This site on the tail fiber assembly protein posed a mixed chemical problem. Aromatic and aliphatic side chains lay among acidic ones, beside a strand with backbone groups available for hydrogen bonding. A binder had to cover the greasy surface without burying polar groups unpartnered.

Target sequence: MAIYFKDGFYHDDFGGFVPKGAVEISEEKYVELLEGQAKGKQIIGDSTGNPVLVEPQPSPAHELKEGEWIISPSKLTALLNEQRAAVWEKIKQNGTIIYAVACM

Starting nanobody: QVQLQESGGGLVQAGGSLRLSCAASGNISIFLFIGWYRQAPGKEREFVAGIVLRRPRYADSVKGRFTISRDNAKNTVYLQMNSLKPEDTAVYYCAAQGPGGVGNYWGQGTQVTVSS

Modelled complex:
Amino acid sequence: MAIYFKDGFYHDDFGGFVPKGAVEISEEKYVELLEGQAKGKQIIGDSTGNPVLVEPQPSPAHELKEGEWIISPSKLTALLNEQRAAVWEKIKQNGTIIYAVACM
Amino acid sequence: QVQLQESGGGLVQAGGSLRLSCAASGNISIFLFIGWYRQAPGKEREFVAGIVLRRPRYADSVKGRFTISRDNAKNTVYLQMNSLKPEDTAVYYCAAQGPGGVGNYWGQGTQVTVSS
Repeated sequence: MAIYFKDGFYHDDFGGFVPKGAVEISEEKYVELLEGQAKGKQIIGDSTGNPVLVEPQPSPAHELKEGEWIISPSKLTALLNEQRAAVWEKIKQNGTIIYAVACM
Repeated sequence: QVQLQESGGGLVQAGGSLRLSCAASGNISIFLFIGWYRQAPGKEREFVAGIVLRRPRYADSVKGRFTISRDNAKNTVYLQMNSLKPEDTAVYYCAAQGPGGVGNYWGQGTQVTVSS
């Protein structure tokens, strides 16, 4: 019975599918990864496909490149648009700003 | 899409026992991991006990005092906690991981308080 990693964890014992190219890891390594994740670290695949722990994602707009978290402009734009839409829905439910604009 | 519900927490005197339960909405026999973490105020969440594939594992601080078990027919995992100490006081979280992901499913937690 073995544990495999490819963008997620798998095992072959329950008639389960293991993706082509998945990397086998030991149970001890899997436990190490779970413990790091429980403390807030993130599990990602390295350049060889092995799972490793990295510092937690600083914000939803960050993505990991070459071991460093950097801001993705497209994710930042998407995050700001979601926040703007949520604020706009609250304004529409309260009706306050729409009336002010309509009076101008 | 798996929901976990803890129960069995409470207040107990040092030396006493409690049994925690974690009921899962999905089939626990397919999980790579199901088990328990705990977090005391001001401390990091720490592993307590879990079933990794089919083998129970325990943190050193609870070996010999805590026993993890599962009932696949009820989709439930139990943590029998004996010889409880004040340092066992924490919120206990059930956690599980199924195939295809890196994240855990988490329960909402159950408080365990051990008075001296």

All structures and binding outcomes here were computed, not measured. Residues are numbered sequentially along each chain, without an antibody numbering scheme.

Of the nanobody's three binding loops, CDR1 initially lay against target Phe9 to His11 and Tyr30, CDR2 presented arginines to target Asp13 and Glu27, and CDR3 paired with the backbone of target Phe9. Each step was compared with the baseline, the best design up to that point.

## Step 1: L53R

Applied to the starting design, L53R in CDR2 was predicted to disfavor binding. Leucine had rested against target Met1, Ile3 and His11. Arginine gained salt bridges to target Asp13 and Glu27 but left His11, and packing on target Phe9 and Tyr10 thinned elsewhere. The new charge pairs apparently did not repay those losses, so leucine stayed.

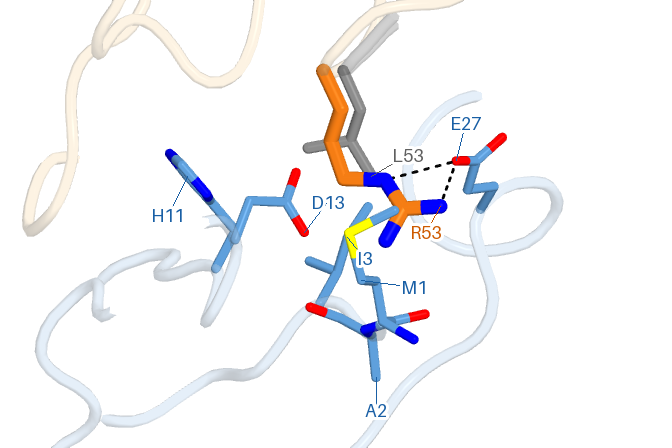
L53R near target Met1, Ile3, His11, Asp13 and Glu27, with the old side chain gray, the new one orange and target residues blue. Each close-up shows one of several predicted models, with close polar atoms joined by dashes; the description keeps to bonds found in a majority of the models.

## Step 2: S29Y

Per the model, S29Y in CDR1 probably left recognition of the target intact. Serine had only grazed target Phe14, whereas tyrosine packed against it. That contact seemed to add little, and the baseline stood.

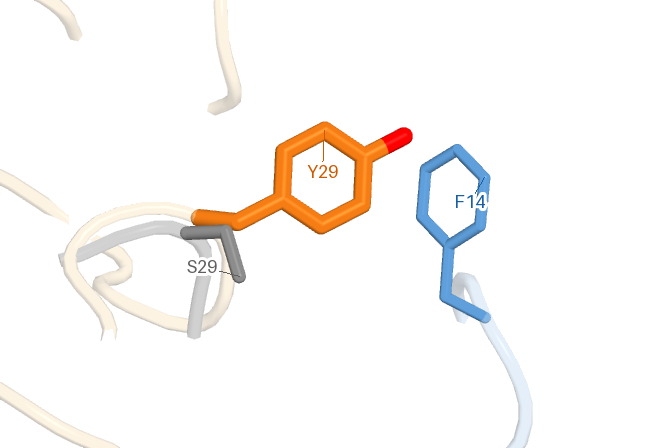
S29Y beside target Phe14.

## Step 3: G103I

With G103I in CDR3, predicted binding was compromised. Glycine had brushed target Gln37, while isoleucine found no lasting contact. A branched, greasy side chain with nothing to cover may have suited the loop poorly, and it was dropped.

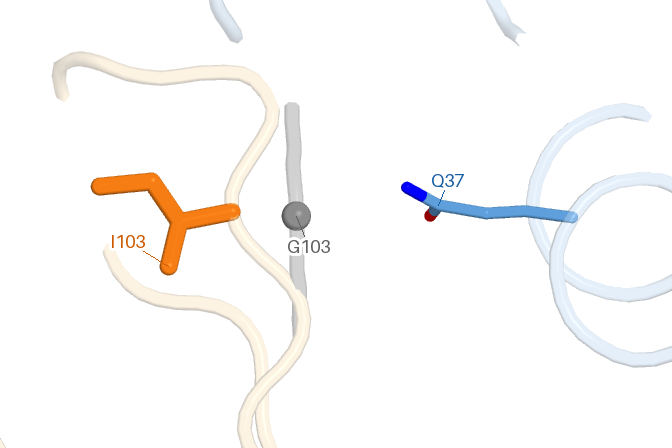
G103I beside target Gln37.

## Step 4: R57N and G100Y

Together, R57N in CDR2 and G100Y in CDR3 were predicted to disfavor binding strongly. Arg57 had paired with target Glu27 and touched Val31, while Gly100 had made a backbone hydrogen bond to target Phe9. The variant could not be placed reliably and was discarded, with neither substitution singled out as the cause.

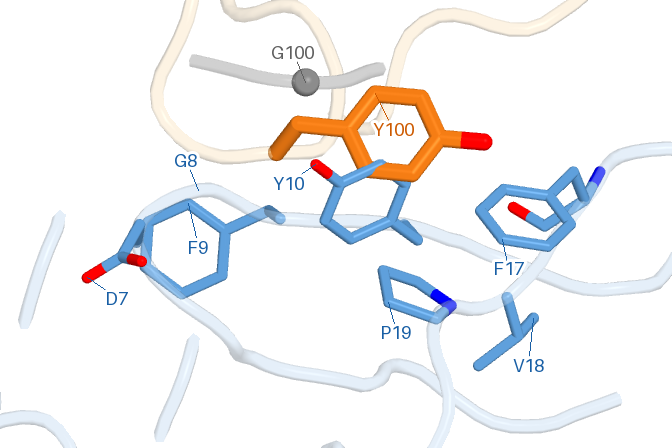
G100Y overlaid on the earlier design's pose, near target Asp7, Gly8, Phe9 and Tyr10.

## Step 5: G101A

In the model, G101A in CDR3 probably made no difference to recognition. Alanine preserved the backbone hydrogen bond to target Phe9, suggesting room for a side chain here. Its methyl group added no contact, and the baseline kept glycine.

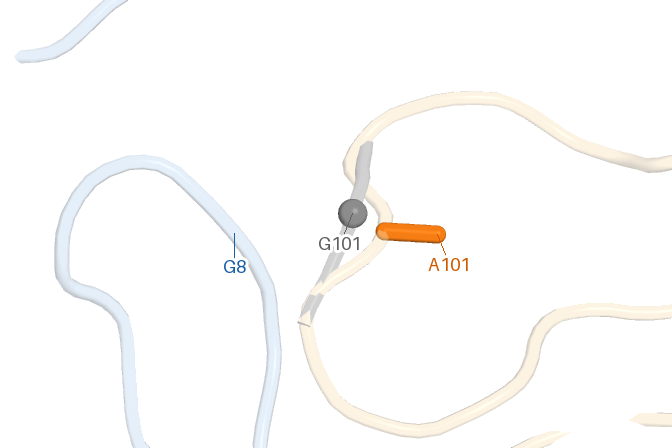
G101A beside target Gly8.

## Step 6: L32F and R54T

With L32F in CDR1 and R54T in CDR2, binding was expected to be severely compromised. Leu32 had nestled among target Phe9, Tyr10, His11 and Tyr30. Arg54 had formed a salt bridge with target Asp13 and leaned on Met1 and Phe14. No trustworthy pose emerged to explain the decline, and both substitutions were dropped.

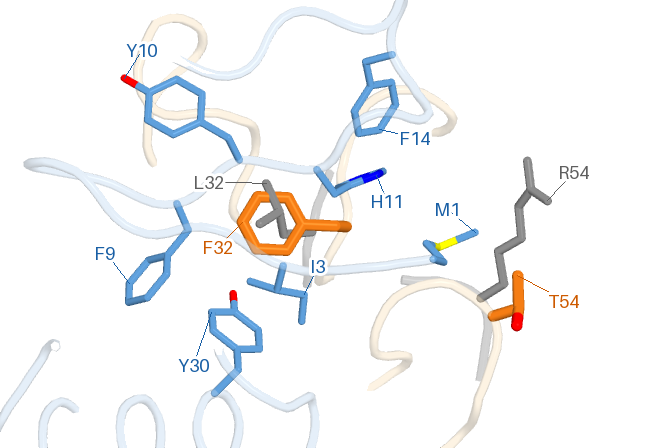
L32F and R54T with target Met1, Phe9, Tyr10, His11, Phe14 and Tyr30.

## Step 7: N104M

Applied to the baseline, N104M in CDR3 was predicted to favor binding. Asparagine had scarcely reached target Leu34 and Gln37, whereas methionine settled against Leu34. A flexible, nonpolar side chain plausibly matched this helix surface better than an amide. Although binder Leu53 lost contact with target Met1, this became the new baseline.

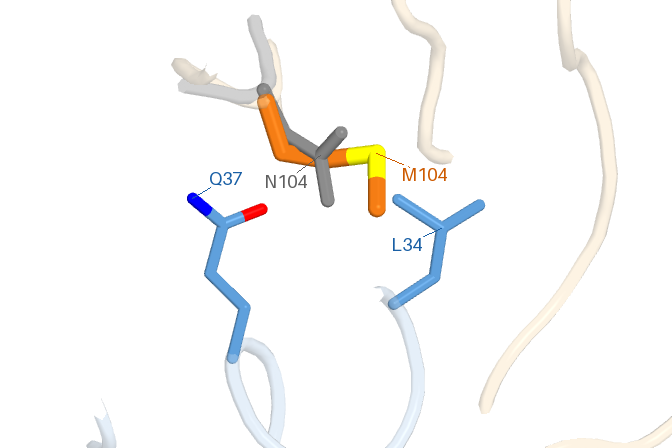
N104M beside target Leu34 and Gln37.

## Step 8: S29V

Per the model, S29V probably left recognition unchanged. Valine turned a glancing contact with target Phe14 into packing, and neighboring binder Ile30 gained a backbone hydrogen bond to target His11. As with tyrosine, covering Phe14 brought no evident reward, so serine remained.

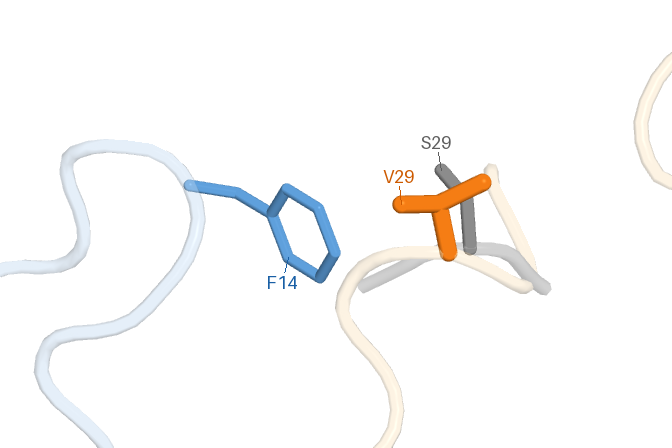
S29V beside target Phe14.

## Step 9: G100D

With G100D, modelled binding suffered. Aspartate held no stable target contact, and both it and binder Gly101 lost the backbone hydrogen bonds to target Phe9, despite new contacts elsewhere. Glycine, which was retained, can adopt backbone shapes that other residues resist, and this pairing may have needed one.

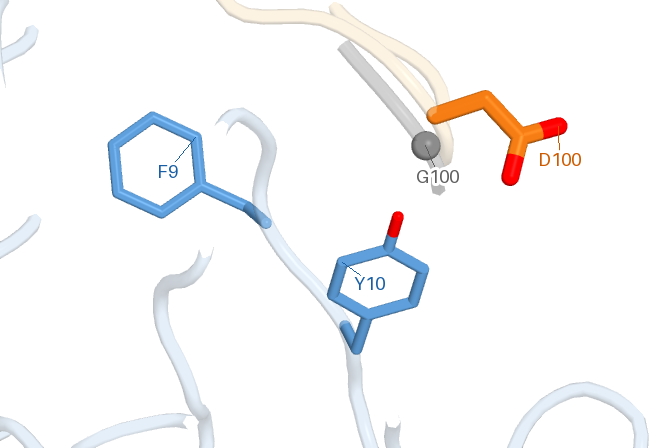
G100D near target Phe9 and Tyr10.

## Step 10: R57F

On this baseline, R57F was computed to be binding-neutral. Here arginine had paired with target Glu28 and touched Val31, while phenylalanine lay against Val31 and Glu35. The binder's pose also changed, so this was more than a simple trade of charge for packing. It was not carried forward.

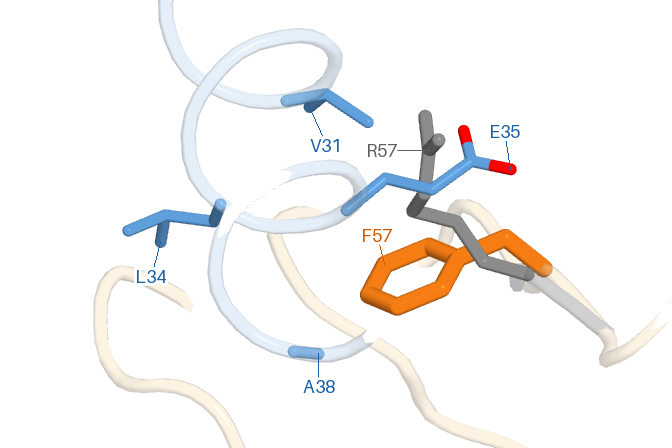
R57F near target Val31, Leu34, Glu35 and Ala38, with the old binder overlaid on the new pose.

## Step 11: L32F

The model indicated that L32F alone probably impaired recognition. Phenylalanine kept leucine's aromatic partners and also reached target Met1 and Ile3, but binder Leu53 lost its contact with target His11. The larger ring may have crowded its neighbors, a reminder that extra contacts need not mean a better fit. Leucine stayed.

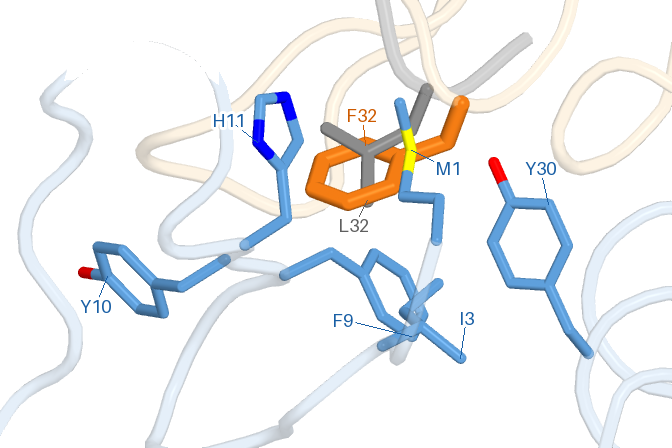
L32F among target Met1, Ile3, Phe9, Tyr10, His11 and Tyr30.

## Step 12: F31W and L32S

With F31W and L32S in CDR1, binding was expected to weaken. Position 31 merely swapped a faint contact with target Phe14 for one with His11. Ser32 touched and hydrogen-bonded to target Tyr30 but gave up Phe9, Tyr10 and His11. Lost packing was a plausible cause, though the substitutions were not separated. Neither was kept.

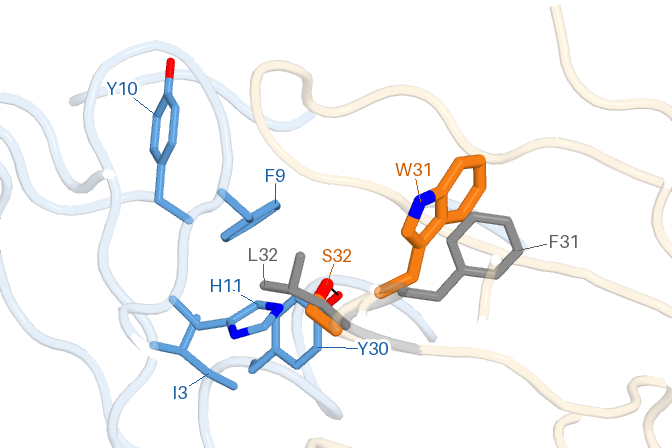
F31W and L32S near target Phe9, Tyr10, His11 and Tyr30.

## Step 13: Q97W

Applied to the baseline, Q97W in CDR3 was predicted to disfavor binding sharply. Glutamine had fitted against target Phe9 and Tyr30, hydrogen-bonding to the latter. The tryptophan variant had no dependable pose and was rejected. Its rigid double ring may have been too large for the space.

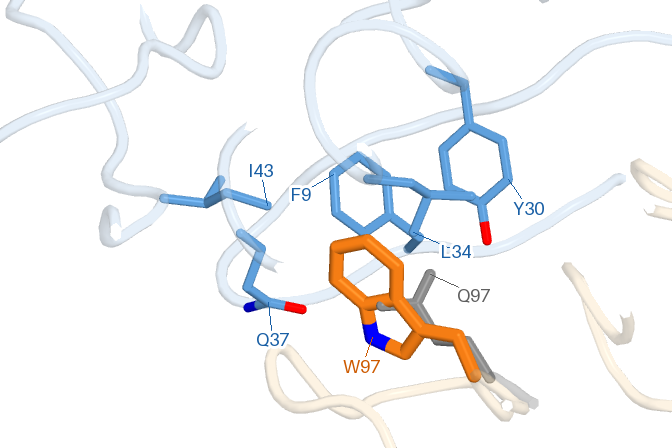
Q97W among target Phe9, Tyr30, Leu34, Gln37 and Ile43.

## Step 14: I30S and G103N

Per the model, I30S in CDR1 with G103N in CDR3 probably left recognition intact. Ile30 had skimmed target Phe14, while Ser30 made a backbone hydrogen bond to target His11. Asn103, like glycine, hardly reached target Gln37. Added packing elsewhere brought no clear benefit, and the baseline held.

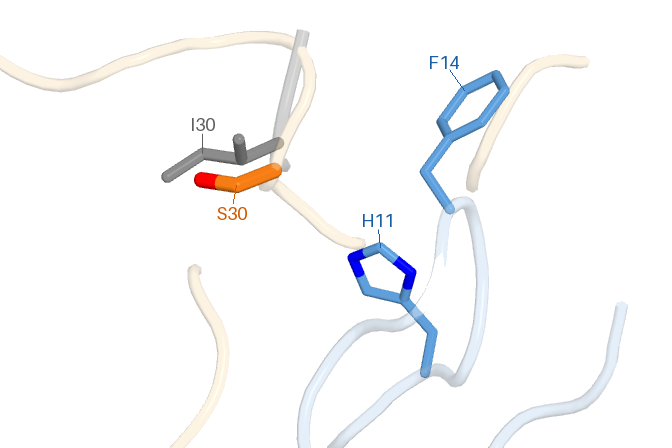
I30S near target His11 and Phe14.

## Step 15: G101E

With G101E, predicted binding improved, giving a new baseline. Glutamate kept the backbone hydrogen bond to target Phe9. Nearby, binder Met104 gained a backbone hydrogen bond to target Gln37, while binder Val102 stopped packing against Phe9. The loop may have settled differently, but the contacts did not explain why glutamate helped when alanine had not.

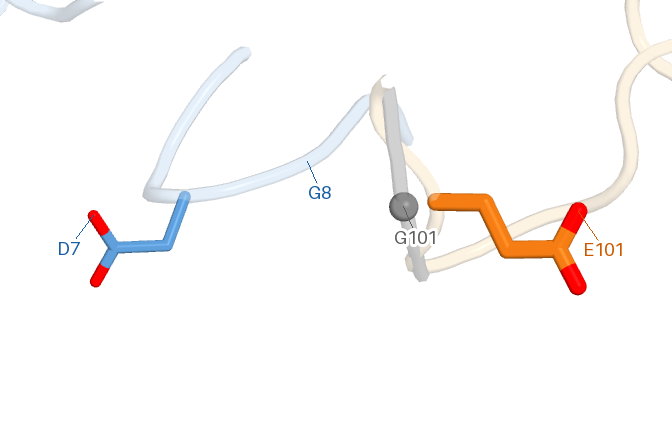
G101E beside target Asp7 and Gly8.

## Step 16: Q97N and G103N

Added together, Q97N and G103N were predicted to favor binding, and both joined the baseline. The shorter Asn97 kept the hydrogen bond to target Tyr30 but shed its packing on Phe9 and Tyr30. Asn103 hydrogen-bonded to target Gln37, which glycine had only brushed. Binder Met104 also reached target Ala38, while binder Glu44 lost a salt bridge to target Lys39. CDR3 may have seated closer to the helix, though neither substitution could be credited alone.

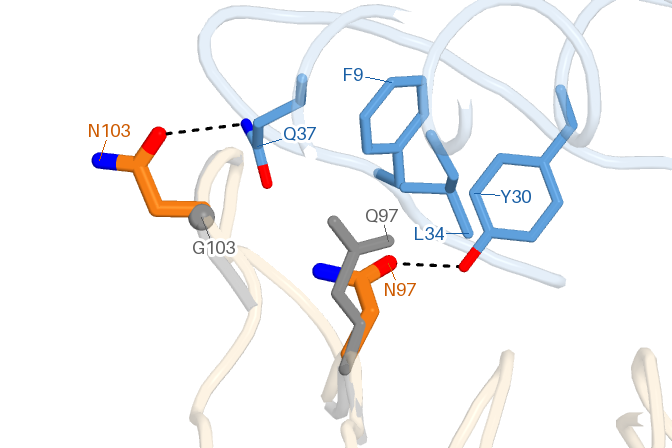
Q97N and G103N with target Phe9, Tyr30, Leu34 and Gln37.

## Step 17: R54Y and R55H

In the model, R54Y with R55H in CDR2 probably preserved recognition without enhancing it. Tyr54 touched target Met1 instead of Asp13 and Phe14, and His55 replaced a salt bridge to target Glu27 with a hydrogen bond. Binder Arg57 also lost its bridge to Glu27. New packing may have compensated, or these charge pairs were worth little in competition with water. The arginines stayed.

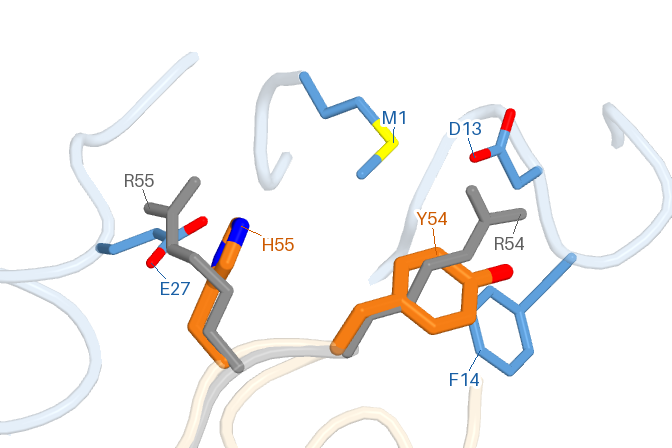
R54Y and R55H near target Met1, Asp13, Phe14 and Glu27.

## The design and its interface

The best design carried Q97N, G101E, G103N and N104M, all in CDR3. It was predicted to bind far better than the start, with a confidently modelled interface.

Final sequence: QVQLQESGGGLVQAGGSLRLSCAASGNISIFLFIGWYRQAPGKEREFVAGIVLRRPRYADSVKGRFTISRDNAKNTVYLQMNSLKPEDTAVYYCAANGPGEVNMYWGQGTQVTVSS

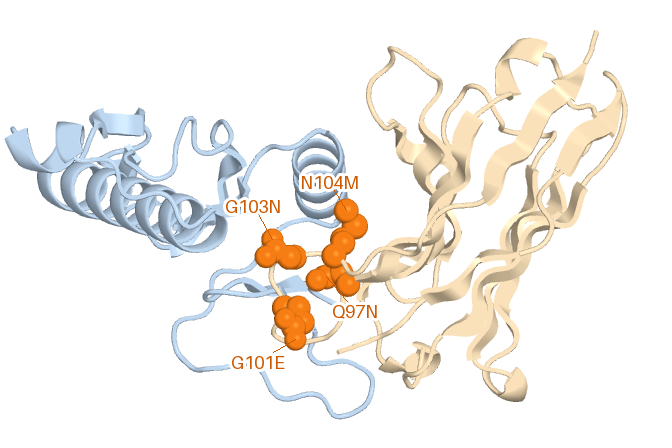
The whole final complex, with the target pale blue, the binder pale orange and side chains that differ from the start as orange spheres.

For this target, the predictions favored a CDR3 that engaged both strand and helix. On the strand side, that meant glycine at binder position 100 and glutamate at 101, both pairing through their backbones with target Phe9. On the helix side, it meant nonpolar Met104 over target Leu34 and Ala38, plus small amides at 97 and 103, favored as a pair, hydrogen-bonding to target Tyr30 and Gln37. In CDR1, the medium-sized aliphatic Leu32 suited the target's aromatic cluster.

CDR2 arginines complemented the target's acids, but their salt bridges appeared replaceable, and extra packing on target Phe14 earned little. The predictions argued against arginine in place of binder Leu53, phenylalanine at 32, a bulky ring at 97, isoleucine at 103, and changes at Gly100 that disturb the backbone pairing.